The target was a DUF1573 domain-containing protein from a Saprospiraceae bacterium, possibly just one domain of it: MKWILYVVIIFAACNGKSDTTDTGDLPRPDIKPVLKVESAPSATQTSQPEAGSAPEIRFEKTRYSFGEIYHADKVHHEFHFTNTGDSNLEIKAVKASCGCTTPTFSTLPVPPGEKGTIGVTYNSVGKQGTQKATIRVSTNDPVQPEIRLYLSGRVLVKPLDEKN

The starting design was a minibinder of 91 residues: GIVIEGFTEKEIYEIALKVSQAAGLDYEYLYYSEDKEELRAQLAKIRDYVEFRKEVVEEFKAEGDEENAEYQTEQVALMERFIAKIEAKLN

Here is the predicted structure of the unmutated complex.
């Protein structure tokens, strides 16, 4: 039994995401966004200290509530981020705090100013009541090498059980 | 909760498979590996993951979420017992 089978499964999920998106996630341009790429909007001079050529990951939201779902439902959500830094951002790993949660992500570099996503699928089989999952995202952002995302909601029991 | 004591080889394999799928780590490899140096390296990765899960326990405790804190605590205990059984193979 080889671990290669697990790698293939992971690659299939990544392949579905990495190159087919048309917006903000172009095929890796072979150019390095070197010094000249400071053409990012004036927003690059926000409150950031002068970090030099460093990536900076910024999520629009780090928390998502899926509300109330019934047992056996699946929930899919995408956490959107932007590389607000001056060099390529890389997602190194994404880990979840329970087996019910499956993260998906691209390993392709995200150039300065471009956007990316961390997909999360929550499977409610065998769950009930209040559910919370924590997702640890590891990146090459030197200030935020690890960021946490949160998924929450309630899993309801089918009415037959509650009508009891 | 899952009871770890007295696990058969099949039960250990099933737990390793579930954890690998959920965490994006290949714990199933440990069940078949006979290379002790590689096995020790993989245990280090599992210990890192367990520390992450312990941090999640503390987050839930700080929020007063006893139900989720208990769930995470049970999962940590399962993984620590699995680690201990693998470490015993290394003696």
């Amino acid at each position: 039994m080889k671990w290669i089978l697990y790698v293939v499964i992971i690659f299939a999920a990544c392949n579905g995401k990495s190159d087919t998106t048309d917006t903000g996630d172009l095929p890796r341009p072979d150019i390095k966004p070197v010094l000249k790429v400071e053409s990012a909007p004036s927003a690059t001079q926000t409150s950031q200290p002068e970090a030099g050529s460093a990536p900076e990951i910024r999520f629009e939201k780090t928390r998502y509530s899926f509300g109330e779902i019934y047992h056996a439902d699946k929930v899919h959500h995408e956490f959107h981020f932007t590389n607000t830094g001056d060099s390529n951002l890389e997602i190194k790993a994404v880990k979840a705090s329970c087996g019910c949660t499956t993260p998906t992500f691209s390993t392709l570099p995200v150039p300065p100013g471009e956007k990316g996503t961390i997909g999360v699928t929550y499977n409610s089989v065998g769950k009930q009541g209040t559910q919370k999952a924590t997702i640890r995202v590891s990146t090459n952002d030197p200030v935020q090498p690890e960021i946490r995302l949160y998924l929450s909601g309630r899993v309801l029991v089918k009415p037959l059980d509650e009508k009891n | 909760g899952i009871v770890i004591e007295g696990f058969t080889e099949k039960e250990i394999y099933e737990i390793a498979l579930k954890v690998s799928q959920a965490a994006g780590l290949d714990y199933e490899y440990l069940y078949y590996s006979e290379d002790k140096e590689e096995l020790r390296a993989q245990l280090a990765k599992i210990r890192d993951y367990v520390e992450f899960r312990k941090e999640v326990v503390e987050e839930f405790k700080a929020e007063g979420d006893e139900e989720n804190a208990e769930y995470q605590t049970e999962q940590v205990a399962l993984m620590e017992r699995f680690i201990a059984k693998i470490e015993a193979k290394l003696n």

The site lay mostly on strands and was rich in positive charge, from the target's Lys95, Lys132, Arg136 and Arg148. Helix 3 of the binder met these with acidic side chains, while its hydrophobic residues covered the target's Ala96, Ser97 and Thr134. All structures and binding effects here were computed, and none was measured in a laboratory.

Round one, A22H+Y32D, changed binder residues in helices 1 and 2, neither in steady contact with the target. The predicted interface was far worse than that of the starting design. No reliable binding position emerged, so contacts could not explain the loss.

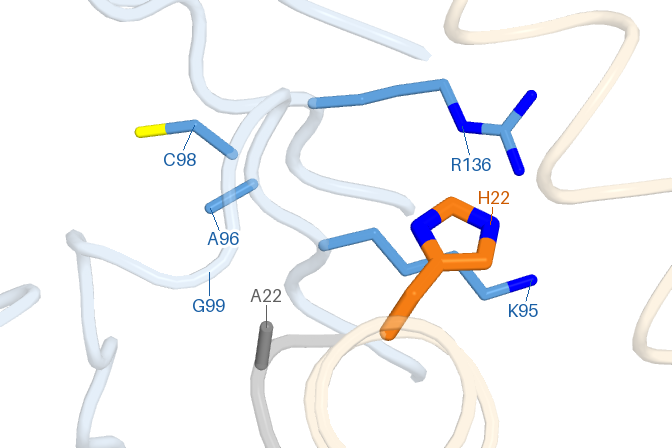
A22H is overlaid on the earlier pose, with the old side chain gray, the new one orange, and target residues including Lys95, Ala96 and Cys98 blue. Each close-up shows one of several predicted models, with close polar atoms joined by dashes; a bond that most other predictions lack is treated as absent in the text.

Round two tried A22S+E59R. The binder's Ala22 had no regular partner, while its Glu59 formed a salt bridge with the target's Arg148. The variant was a predicted regression, and its placement was uncertain. Putting one arginine opposite another may have turned attraction into repulsion.

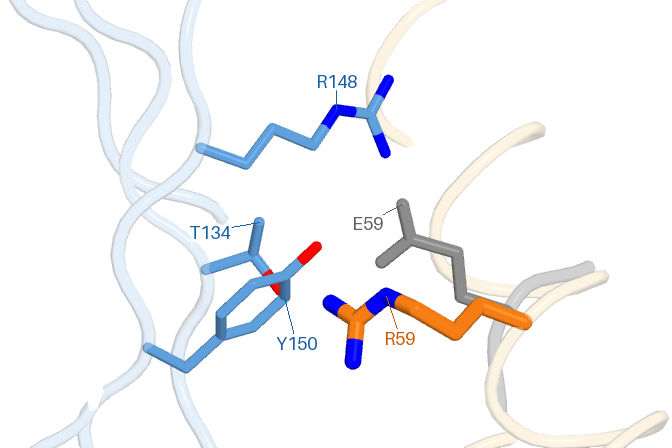
E59R is overlaid on the earlier pose beside the target's Thr134, Arg148 and Tyr150.

Round three, Y49N+F52E, replaced two aromatic binder residues. Tyr49 hydrogen-bonded to the backbone of the target's Ala96, and Phe52 lay across the target's Lys95, Ala96, Ser97, Thr134 and Arg136. Predicted affinity went down sharply. No convincing complex formed, plausibly because smaller polar side chains could not replace the packing of the rings.

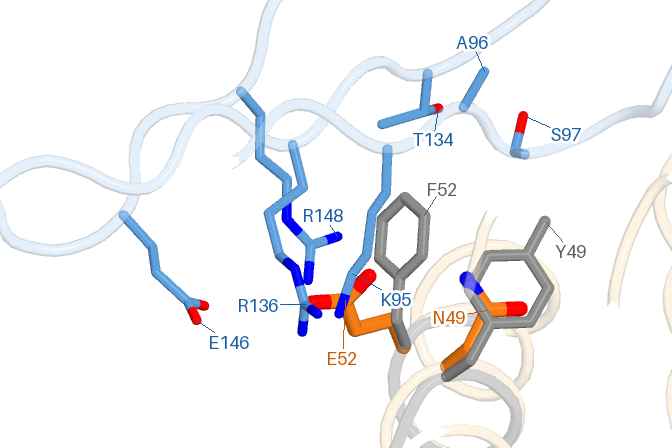
Y49N+F52E is overlaid on the earlier pose among target residues including Lys95, Ala96 and Arg136.

In round four, L25I+E55F changed a binder loop residue without lasting contacts and a glutamate paired with the target's Arg148. Modelled affinity fell steeply. The binder could not be placed reliably, and losing the salt bridge was one likely contributor.

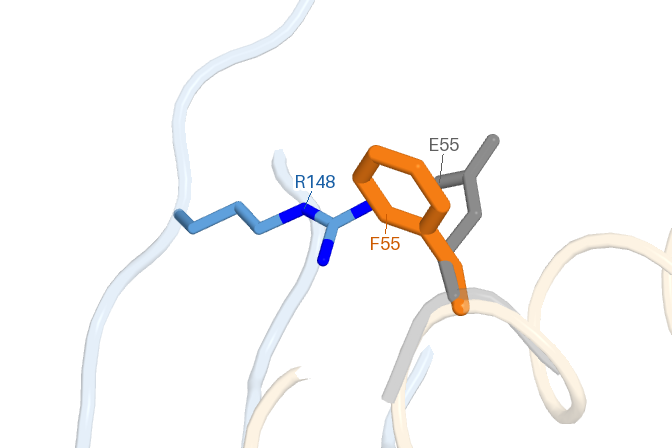
E55F is overlaid on the earlier pose next to the target's Arg148.

Round five, Y13L+L17R, altered two helix 1 residues that did not consistently reach the target. The binder was expected to bind about as tightly as before. Its pose shifted, but neither new side chain found a steady partner, and the starting design remained the current lead.

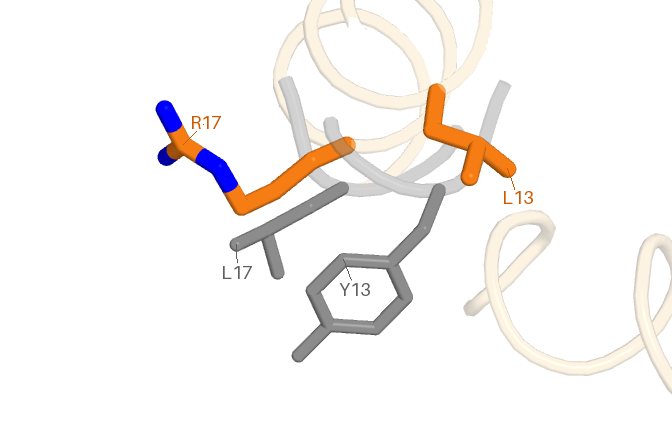
Y13L+L17R is shown with the old binder laid onto the new pose and no target residue near enough to draw.

Round six brought A23M+E59Y. The binder's Ala23 grazed the target's Lys95, and its Glu59 paired with the target's Arg148. The computed interface was much poorer than the current lead's, with no dependable pose. As in round two, removing the acid at position 59 may have mattered, though neither round isolated it.

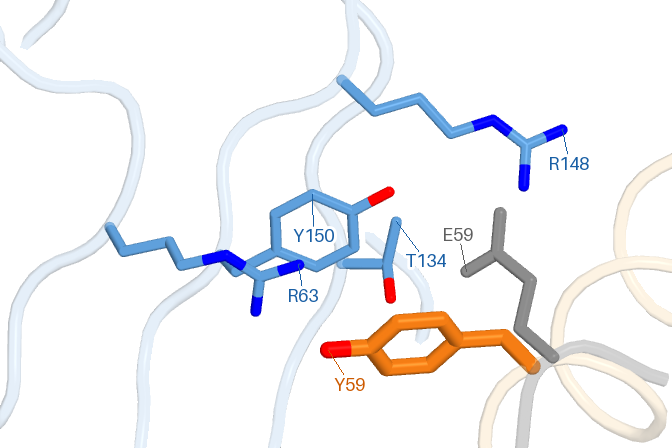
E59Y is overlaid on the earlier pose near the target's Thr134, Arg148 and Tyr150.

Round seven, A23G+E28R, changed that same alanine and a helix 2 glutamate with no stable target contact. This was a large predicted step backward, and the docking was unresolved. Glycine might have loosened helix 1, and added positive charge might have suited the basic site poorly.

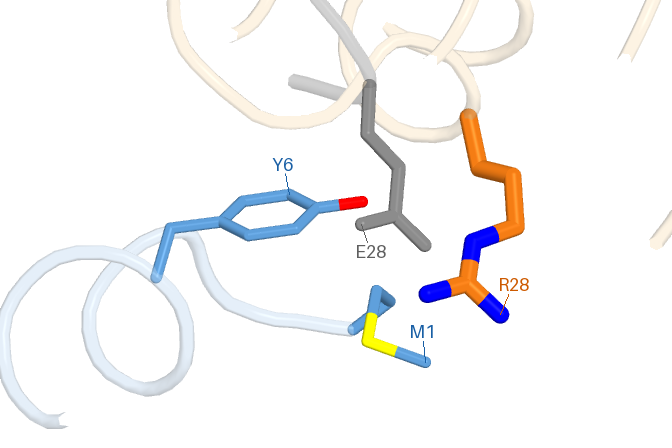
E28R is overlaid on the earlier pose with the target's Met1 and Tyr6.

Round eight tested A22I+D48E. The binder's Ala22 lacked a steady contact, whereas its Asp48 bridged the target's Lys95 and Arg136. Predicted affinity dropped a long way, leaving no trustworthy pose. Since the charge was preserved, glutamate's extra length or the bulk at position 22 could have been responsible.

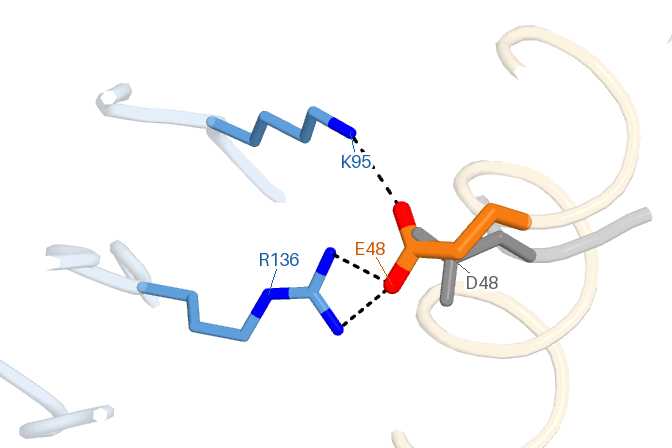
D48E is shown with the target's Lys95 and Arg136.

Round nine was Q21V+V56L. The binder's Gln21 had no consistent partner, and its Val56 rested against the target's Ser97 and Thr134. Computed affinity fell heavily. The complex was poorly defined, perhaps because leucine did not fit where valine had.

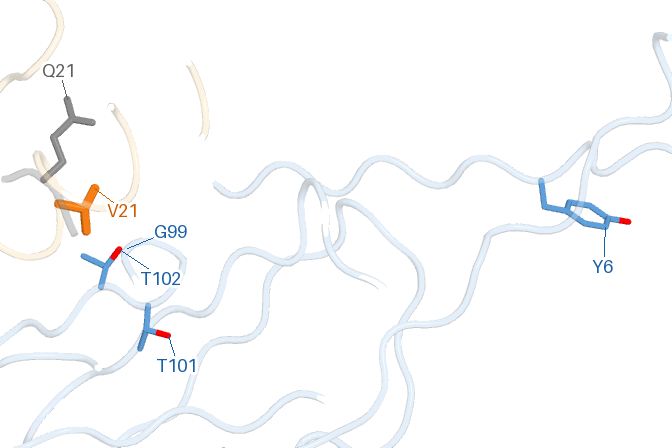
Q21V is shown near the target's Gly99, Thr101 and Thr102.

Round ten, L25A+V56F, revisited that valine along with the binder's noncontacting loop leucine. The variant was expected to bind far less tightly. Again no clear pose appeared. Both larger residues at position 56 had now accompanied losses, suggesting limited room there.

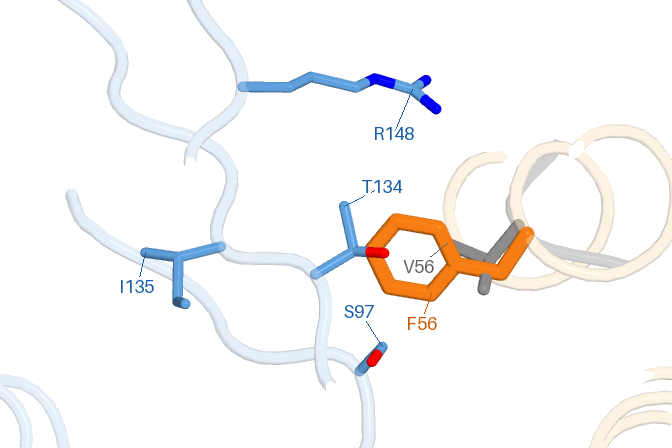
V56F is overlaid on the earlier pose by the target's Ser97, Thr134 and Ile135.

Round eleven combined A22G+F60Y. The binder's Ala22 had no steady contact, and its Phe60 leaned on the target's Lys132. The predicted interface was better, and this became the current lead. In a shifted pose, Tyr60 kept the packing and added a hydrogen bond to the target's Thr134, while Gly22 brushed the target's Lys95, Ala96, Cys98, Gly99 and Thr101. The new hydroxyl may have helped, as may a closer approach than histidine, serine or isoleucine allowed at position 22.

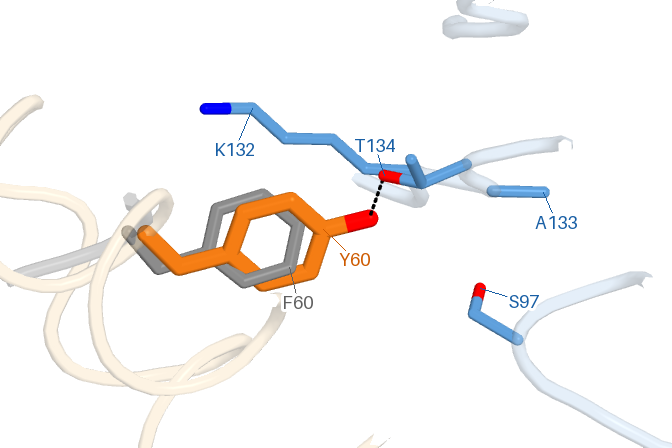
F60Y is shown with the target's Ser97, Lys132, Ala133 and Thr134.

Round twelve added K18A+E55D. The binder's Lys18 lightly touched the target's Gly99, and its Glu55 paired with the target's Arg148. The result was a large predicted improvement, and both substitutions were carried forward. Asp55 kept the salt bridge as the pose moved again. The binder's Gln21 gained a hydrogen bond to the backbone of the target's Ala96. The target's Lys95 now bonded to the backbone of binder Gly22 instead of Ala23, and lost its packing with binder Phe52. Removing a lysine near a basic surface, or shortening the acid, may have let helix 1 settle better.

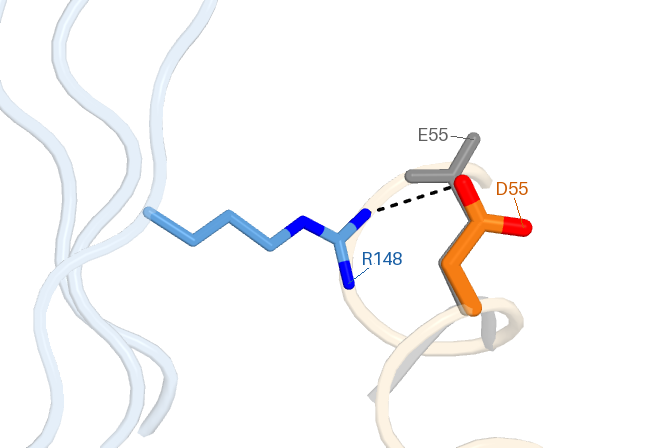
E55D is shown beside the target's Arg148.

Round thirteen tried Q21F+E63R. The binder's Gln21 hydrogen-bonded to the target backbone at Ala96 and Thr101, and its Glu63 formed a salt bridge with the target's Lys132. Predicted affinity went far down. In an altered pose, Phe21 lay against the target's Gly99 and Thr102, and the new arginine sat near the target's own Arg63. The binder's Tyr60 also lost its bond to target Thr134. Charge repulsion and lost polar contacts probably both contributed.

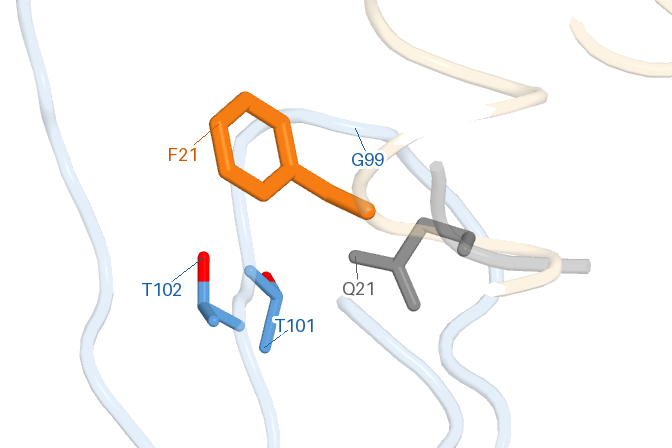
Q21F is shown by the target's Gly99, Thr101 and Thr102, with the old binder laid onto the new pose.

Round fourteen, Y49F+E63S, changed the tyrosine bonded to the target's Ala96 backbone and the glutamate paired with its Lys132. Modelled affinity fell sharply. Phe49 still packed against the target's Lys95 but lacked the bonding hydroxyl, and Ser63 offered a hydrogen bond in place of a salt bridge. The binder also shifted, losing bonds to the target's Thr134 and Tyr150, so the disruption apparently spread.

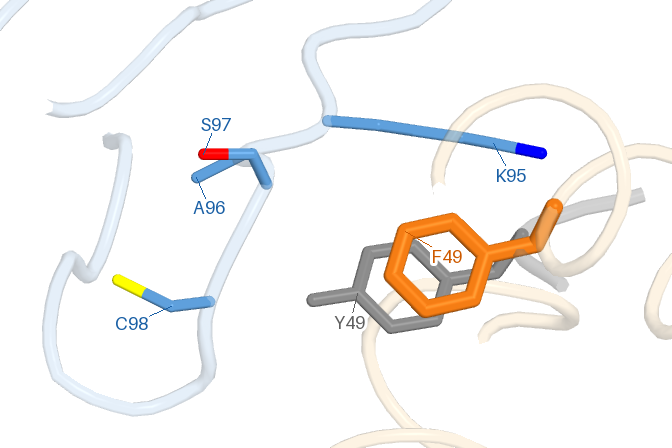
Y49F is shown with the target's Lys95, Ala96, Ser97 and Cys98.

Round fifteen, Q21D+Q72H, replaced two binder glutamines that bonded to the target backbone, the first at Ala96 and Thr101 and the second at Ser97. Binding was expected to be much weaker. With the pose displaced, Asp21 rested on the target's Gly99 and His72 only skimmed its Ser97. Glutamine's reach and amide group probably suited these backbone sites better.

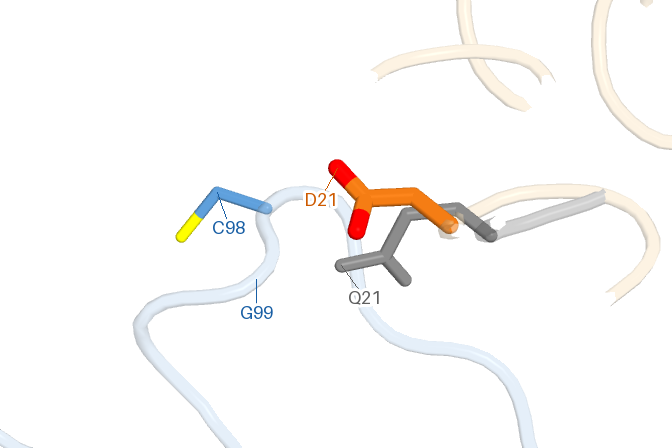
Q21D is shown near the target's Cys98 and Gly99, with the old binder laid onto the new pose.

Round sixteen tested A41K+N68L. The binder's Ala41 had no steady partner, while Asn68, in helix 4, bonded to the target's Thr130 backbone and touched its Lys132. The computed interface improved, giving a new current lead. Leu68 gave up the hydrogen bond but kept the packing, and Lys41 made no lasting contact. Leucine may have suited the target lysine's hydrocarbon stem, although the contacts did not clearly explain the gain.

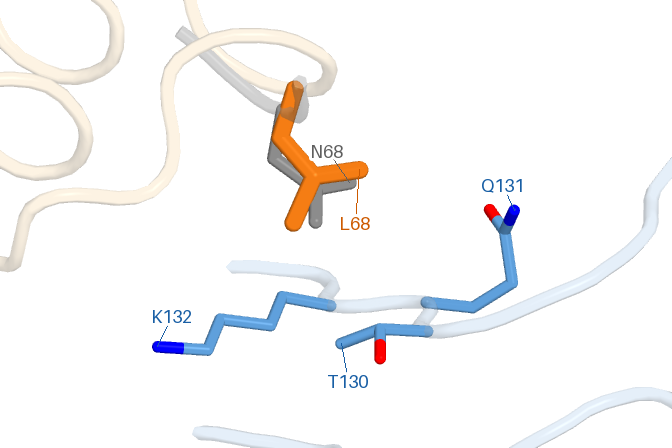
N68L is shown with the target's Thr130, Gln131 and Lys132.

Round seventeen was L17M+A23G. The binder's Leu17 now sat against the target's Gly99, and its Ala23 had no regular contact. This was a large predicted regression from the current lead. Met17 lost the packing, and Gly23 only grazed the target's Lys95. The lost contact may have mattered, or glycine may have weakened helix 1, as suspected in round seven.

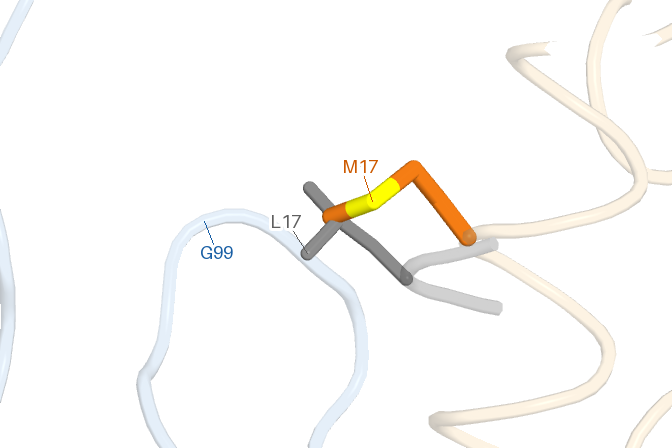
L17M is shown beside the target's Gly99.

The best design came from round sixteen. It carried K18A+A22G+A41K+E55D+F60Y+N68L and was predicted to bind far better than the start: GIVIEGFTEKEIYEIALAVSQGAGLDYEYLYYSEDKEELRKQLAKIRDYVEFRKDVVEEYKAEGDEELAEYQTEQVALMERFIAKIEAKLN

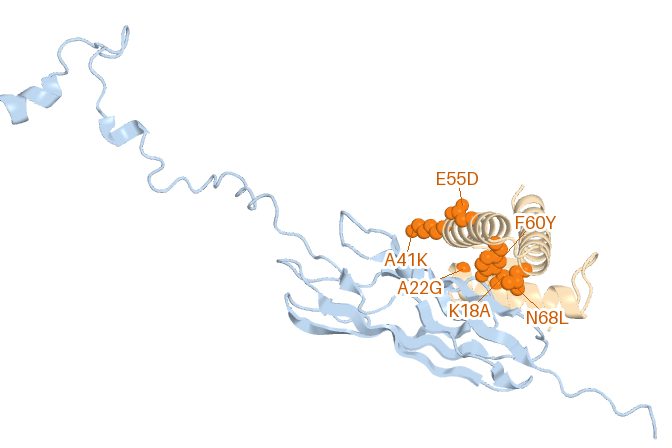
The final complex is shown with the target pale blue, the binder pale orange, and side chains that differ from the start as orange spheres.

For this target, the predictions favored a compact packing core surrounded by acids. The binder's aromatic Phe52 and small Val56 covered the target's Ser97 and Thr134. Around them, binder Asp48 paired with target Arg136, Asp55 with target Arg148, and Glu63 and Asp65 with target Lys132, against which Tyr60 and Leu68 also packed. Binder Glu59 bonded to the target's Thr134 and Tyr150.

The predictions also favored side chains able to hydrogen-bond to exposed target backbone, namely the binder's Gln21, Tyr49, Arg53, Tyr60 and Gln72, together with glycine at position 22, where helix 1 came close. They argued against removing or reversing the interface acids, enlarging position 56, putting glycine at 23, or giving up the central rings and backbone-binding groups. Because substitutions always came in pairs, each preference for a single position remained an inference.